A protein surface made largely of β-strands poses a double problem: a partner has to satisfy exposed backbone hydrogen-bonding groups while fitting the side chains that project between them. Here that surface belongs to a CBM6 domain-containing protein from Gammaproteobacteria, and the partner is an 83-residue minibinder.

Target sequence: MTWTVAVPKAGEYQLRLFFNAQWGGKKNTLVVNGGEPVQVDFPQTGEAGEEKVIPVTLQKGNNSISFGKAPNDWGYMFVKWIKIAAK

Starting binder: QEYDLQPGILLRINPPPPGKTVRIPFPSSFREKIKDLAEELEKMEEVEDVKVDEKENTISFRFSKKVKGNLYFDFDTGSYRIQ

Structure prediction before any mutation:
């Protein structure tokens, strides 16, 4: 899953998302601007879901943000909303 | 200042081999979306045997061929994409 987001200034931002992992925790790989892959844990949630906040470093203008599974892995995650916020 | 990104269901990288059944239970907050997902899956040539179990709030299906990348379903537009 890849998003493009434009920001007016380079700096530290927060990737915020509201997810549901009601049937067990998930792991997803985060890649920002083609950089080093980072494993992110999404712990098991209750039925209501919960917010996850991930610090990210962005450049002025367009940025690429990708979540996915590692090769040879299977999974899914429900995401109610997702956004980038200034720190 | 916030920059909204598109919400959705994140379906997997490197789907299971063709012929294996995928089973996805839906949270109650996504209950009304299960039929929308079923409709979109029915349109995909890569997908077969789509079934909805309304009692268990669960969708099942299988891939008829290998799919690379993530399968993303956008609940706002009711569309999917592979990345």
């Amino acid at each position: 899953m890849t998003w493009t987001v434009a920001v007016p200034k380079a700096g530290e931002y927060q990737l915020r998302l509201f997810f549901n992992a009601q049937w067990g925790g998930k792991k997803n790989t985060l890649v920002v601007n083609g950089g080093e892959p980072v494993q992110v844990d999404f712990p098991q949630t209750g039925e209501a879901g919960e917010e996850k906040v991930i610090p990210v470093t962005l450049q002025k203008g367009n940025n690429s943000i990708s979540f996915g599974k590692a090769p040879n892995d299977w999974g899914y995650m429900f995401v109610k909303w997702i956004k980038i916020a200034a720190k | 200042q916030e920059y909204d990104l598109q919400p959705g269901i994140l379906l997997r990288i490197n789907p299971p081999p063709p012929g294996k059944t995928v089973r996805i239970p839906f949270p109650s907050s996504f209950r009304e979306k299960i039929k929308d997902l079923a409709e979109e899956l029915e349109k995909m040539e890569e997908v077969e045997d789509v079934k909805v179990d309304e009692k268990e709030n669960t969708i099942s299906f299988r891939f008829s061929k290998k799919v690379k990348g993530n399968l993303y379903f956008d609940f706002d537009t009711g569309s999917y994409r592979i990345q």

Every structure and every effect on binding here is a computed prediction, not a measurement. Each mutant is built on, and compared with, the best binder so far, the baseline.

We begin with R12F and D36E. R12, in the binder's second strand, lies against target W74 and hydrogen-bonds to the backbone at D73 and G75; helical D36 makes no lasting contact. This variant is predicted to bind far more tightly and becomes the baseline. F12 now meets target F67, G68 and V79 and pairs its backbone with M77. The strand appears to slip register, probably to bury the ring. E36 stays off the interface, though its contribution isn't isolated.

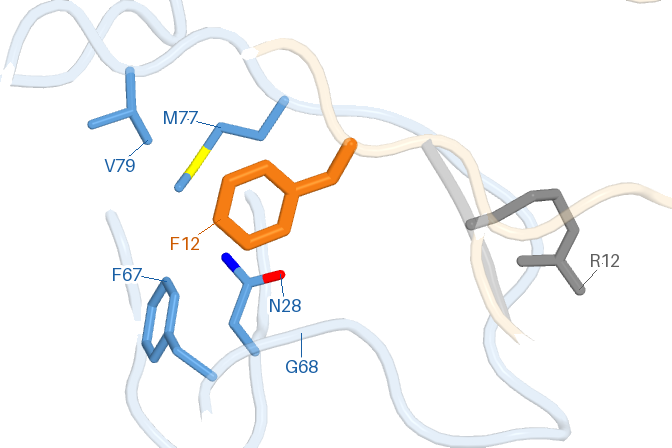
R12F with the old binder laid onto the new pose: old side chain gray, new one orange, and target residues including F67, M77 and V79 blue. Throughout, dashed lines are the polar contacts of just the one model drawn; the description keeps to bonds found in a majority of the models.

Next come I9P and F12I. Loop residue I9 touches target K80 and pairs with its backbone, while F12 sits against F67, G68 and V79. Predicted affinity improves greatly, and both mutations are carried forward. I12 keeps the backbone bond and nestles against target F67 and M77; P9 only grazes V79 and K80. Isoleucine may fit this nonpolar patch better, or proline may stiffen the loop usefully.

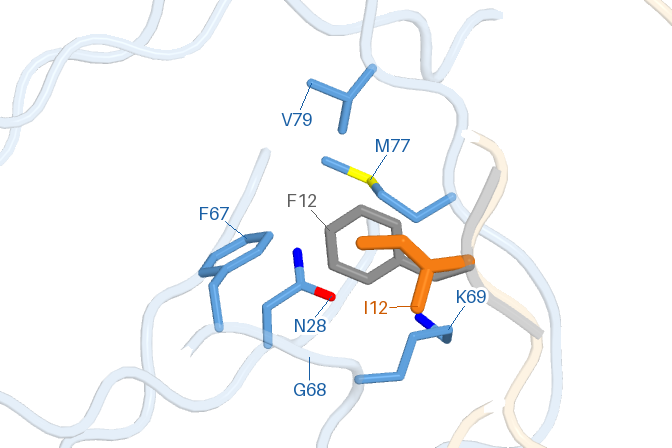
F12I beside target F67, M77 and V79.

L11V and R81L alter a second-strand leucine resting on target Y76 and F78 and a seventh-strand arginine against M1. Introduce them and you get essentially no shift in predicted binding, so the baseline stays. V11 keeps target F78 and L81 still reaches M1, which suggests some latitude at both positions.

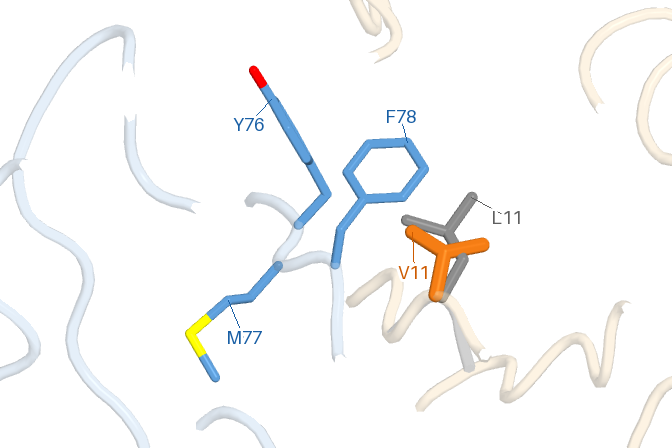
L11V beside target Y76, M77 and F78.

Now take Y3W with L10E. First-strand Y3 contacts target V5, V7 and I84, and second-strand L10 leans on target W3. Binding, as modelled, is sharply reduced. The new tryptophan adds target P8 and Y13, but E10 keeps only its backbone bond to V79. Putting a charge where leucine covered an indole plausibly outweighs the extra packing.

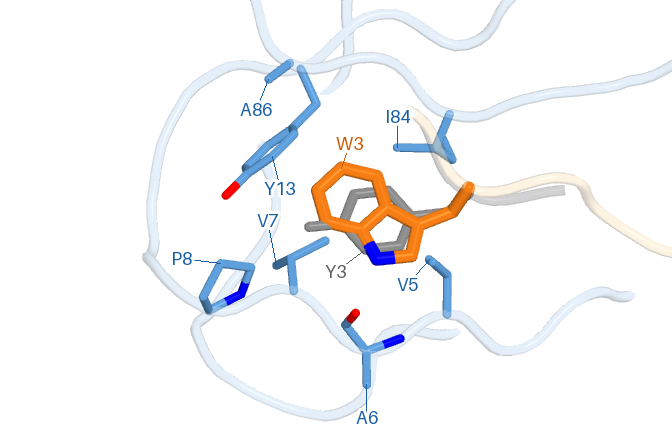
Y3W among target V5, V7, P8, Y13 and I84.

L5S is paired with R23T. First-strand L5 is tucked among target W3, V5, I65, I82, K83 and I84, whereas third-strand R23 merely brushes Y76. This interface is expected to bind worse. T23 brushes the same tyrosine, but S5 retains only target K83, so an emptied hydrophobic pocket is the likely cost.

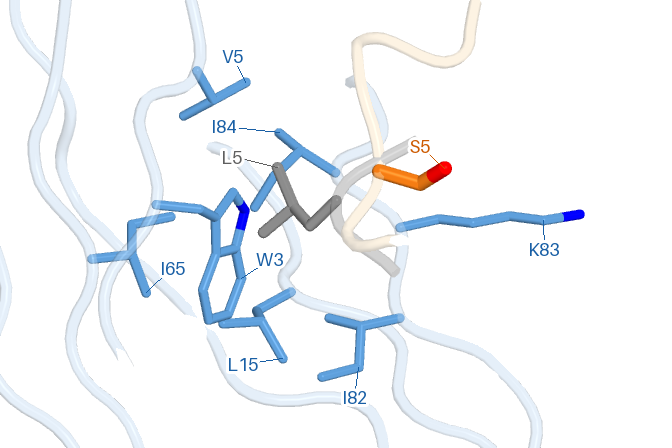
L5S among target W3, V5, I65, I82 and I84.

L5F and L10K replace that pocket leucine and the second-strand leucine on target W3. The mutant is predicted to bind much less tightly than the baseline. F5 lies against target W81 and K83, outside the pocket, and K10 trades W3 for I82. The ring may be too bulky to enter, and lysine is probably a poor cover for a nonpolar surface.

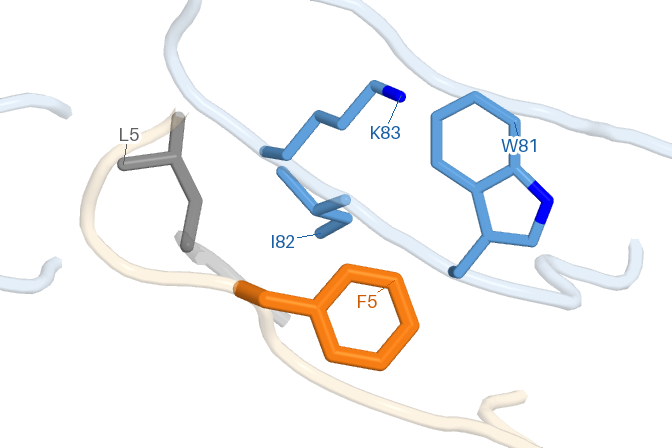
L5F near target W81, I82 and K83, with the old binder laid onto the new pose.

Consider Q6T with N70Y. First-strand Q6 touches target W3 and pairs with I82; sixth-strand N70 hydrogen-bonds to the K69 backbone. Computed affinity weakens greatly. T6 contacts target W81 and I82, and Y70 rests on G68 and K69, but neither keeps its hydrogen bond. The new packing apparently cannot replace those polar links.

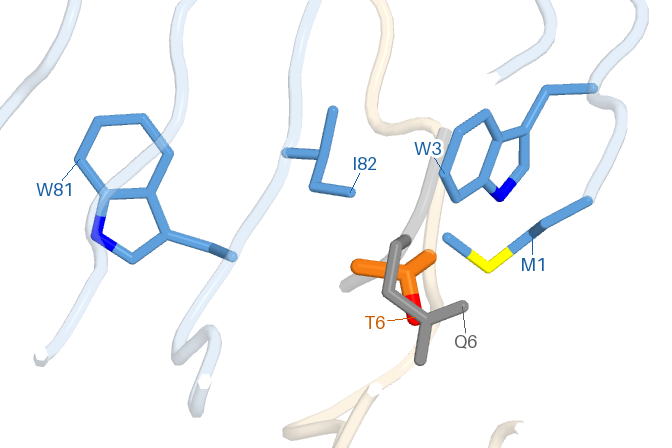
Q6T beside target W3, W81 and I82.

P25V and N70K change a third-strand proline lying on target W23 and Y76, and the asparagine bonded to K69. Make both and the result is a steep decline in predicted binding. The binder cannot be placed reliably, so there are no new contacts to explain why.

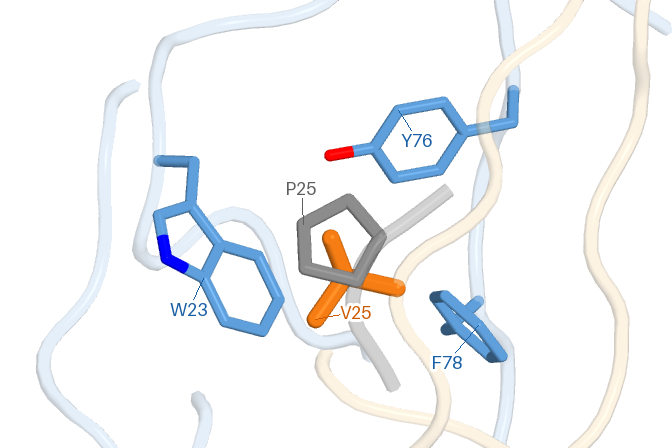
P25V near target W23, Y76 and F78, with the variant laid onto the earlier design's pose.

S29V comes with Y72R. Loop residue S29 skims target K80, while sixth-strand Y72 covers M1, F67 and G68 and hydrogen-bonds to the backbones of M1 and F67. Predicted binding afterwards is much reduced. V29 has no stable partner, and R72 keeps only its packing against target M1. Losing tyrosine's combination of ring and hydrogen bonds seems the likelier cause.

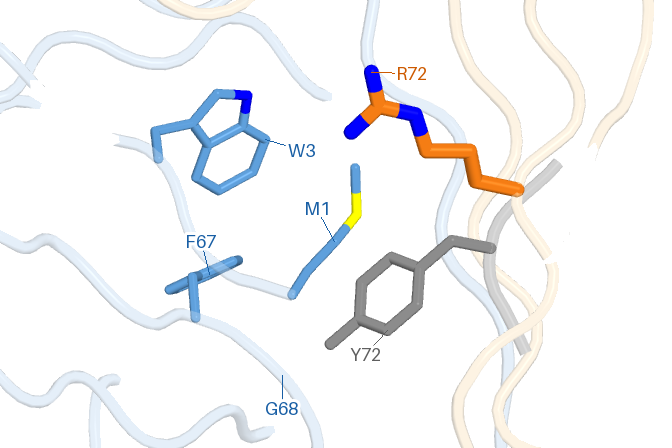
Y72R beside target M1, F67 and G68.

Q1I and L5H change the N-terminal residue, paired with the backbone of target A86, and the leucine seated among W3, V5 and I82. The modelled interface binds far worse. I1 preserves the pairing, but H5 hardly reaches target I82 and K83, consistent with a pocket that prefers an aliphatic side chain to a polar ring.

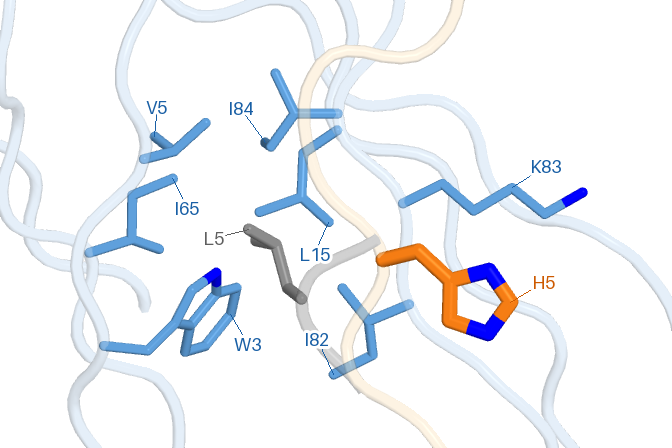
L5H with target W3, V5, I82 and K83.

With E2K and L11K, the starting points are a first-strand glutamate salt-bridged to target K83 and the leucine on Y76 and F78. This variant is expected to bind far less tightly. No dependable arrangement of the complex emerges, so repulsion from target K83, or a charge crowded against the aromatics, remains conjecture.

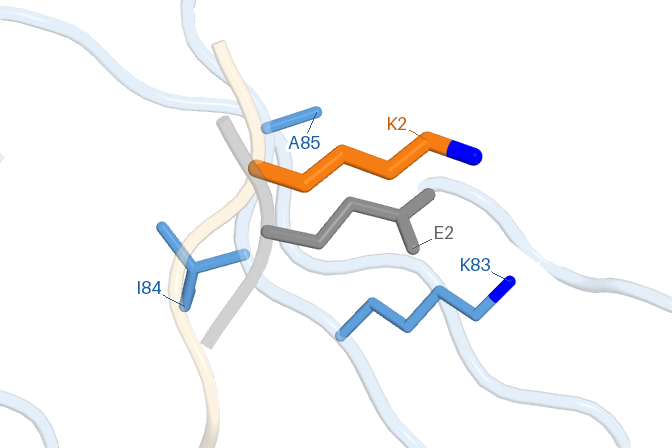
E2K beside target K83, I84 and A85.

I12Y and Y72I exchange side chains between two neighbors of target F67; I12 also touches M77, and Y72 touches M1 and G68. The swap severely weakens predicted affinity. Both new residues contact target M1, and Y12 bonds to the K69 backbone, but neither holds F67. Shape and placement seem to matter here, since the composition is unchanged.

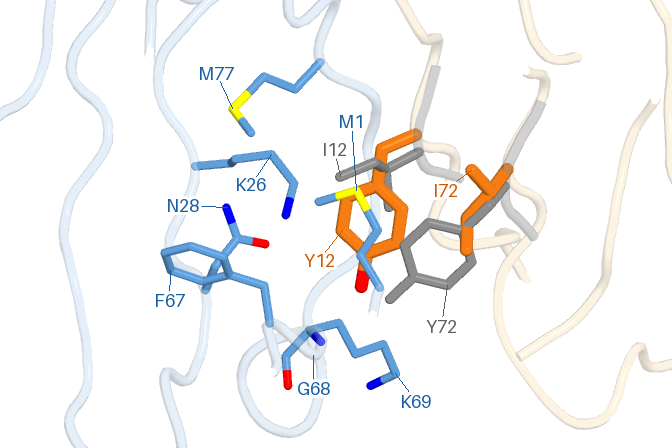
I12Y and Y72I around target M1, F67, K69 and M77.

Q6E and P17F alter the glutamine on target W3 and I82 and a loop proline on W74. Introduce these and you get a decline in computed binding. E6 holds target I82 but lets go of W3, and F17 finds no consistent contact. Less cover on either target tryptophan could account for it.

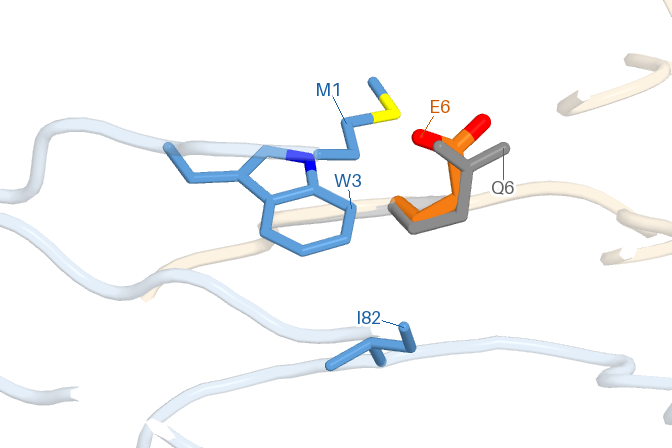
Q6E beside target M1, W3 and I82.

P25Y and N70Q return to the proline on target W23 and Y76 and the asparagine at K69. Binding after this pair is predicted to fall steeply. Y25 turns up against target T29, V31 and K69, and Q70 only just reaches Q59 and N62. Such different neighbors imply that the binder has moved, perhaps because tyrosine cannot fit the proline's seat.

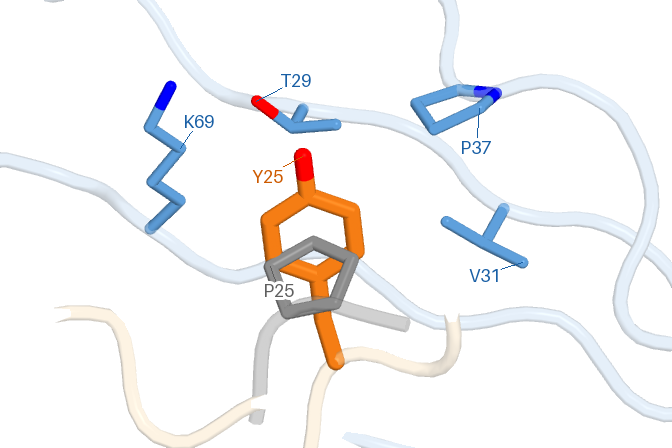
P25Y near target T29, V31 and K69, with the old binder laid onto the new pose.

P16W and P25M replace a loop proline on target W74 and the proline on W23 and Y76. The resulting interface is computed to bind much worse. W16 still touches target W74, and M25 contacts W23 and makes a backbone hydrogen bond to Y76. These contacts don't explain so large a drop; lost proline rigidity might.

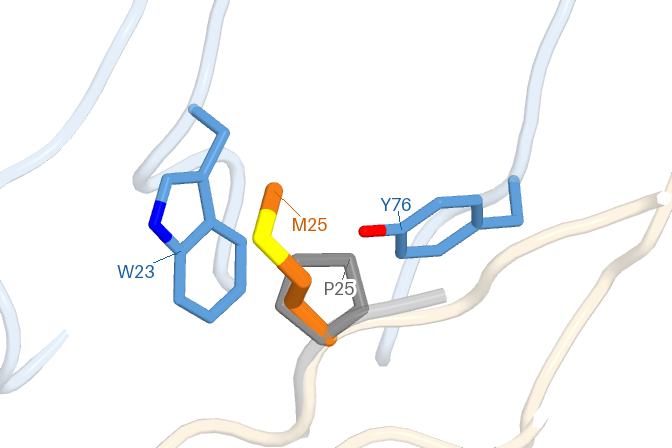
P25M beside target W23 and Y76.

D4E accompanies F26R. First-strand D4 lightly touches target I82 and K83, and loop residue F26 lies against F78. Modelled affinity weakens a great deal. E4 behaves much like the aspartate, whereas R26 only skims target W23 and F78, pointing to lost aromatic packing as the probable cause.

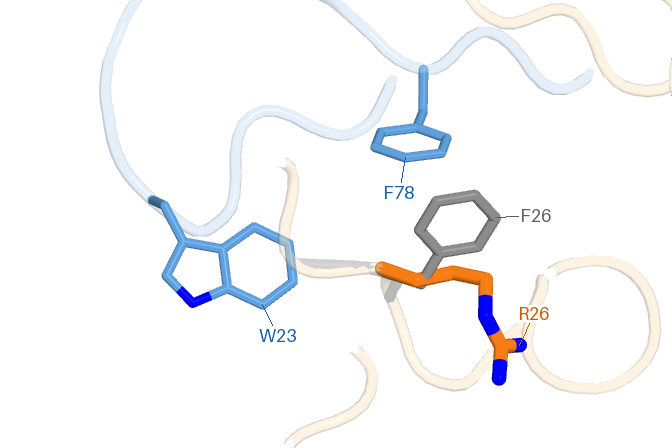
F26R beside target W23 and F78.

I12D and P17R change the isoleucine on target F67 and M77 and the proline on W74. Together they give a large decline in predicted binding. D12 loses its pairing with target M77 and turns to K69, while R17 makes no sustained contact. A carboxylate is probably too costly to bury in that nonpolar patch.

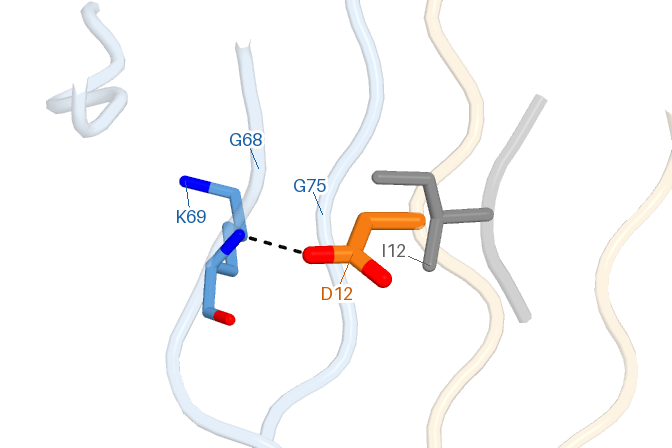
I12D near target G68, K69 and G75, with the old binder laid onto the new pose.

The best design overall is therefore the second mutant, which differs from the start by I9P, R12I and D36E and is predicted to bind far better.

Final binder: QEYDLQPGPLLIINPPPPGKTVRIPFPSSFREKIKELAEELEKMEEVEDVKVDEKENTISFRFSKKVKGNLYFDFDTGSYRIQ

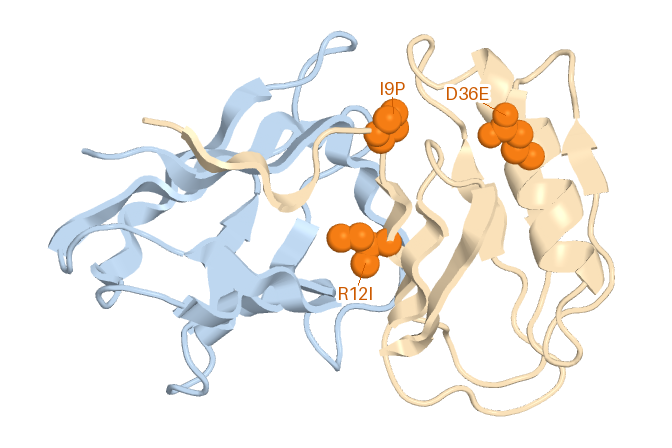
The final complex, with the target pale blue, the binder pale orange and side chains that differ from the start as orange spheres.

The predictions favor a binder that pairs its first two strands with the target's backbone, at I84 and I82 and at V79, M77 and G75, and backs that pairing with closely fitted nonpolar side chains. On the binder, that means leucine at 5 for the pocket beside target W3, leucine at 10, and a hydrophobe at 12, with isoleucine in the best combination. Binder prolines 16, 17, 25 and 27, along with F26, cover the target's aromatic W74, Y76, W23 and F78. Binder N14, N70 and Y72 add hydrogen bonds to the target's backbone, and E2 supplies a salt bridge to target K83.

Because the mutations come in pairs, each single-residue preference is an inference. Valine at binder position 11 and leucine at 81 appear tolerated. The predictions argue against charges at 10, 11, 12 and 26, against small polar or ring-bearing side chains at 5, and against replacing N70, Y72 or the prolines at 16, 17 and 25.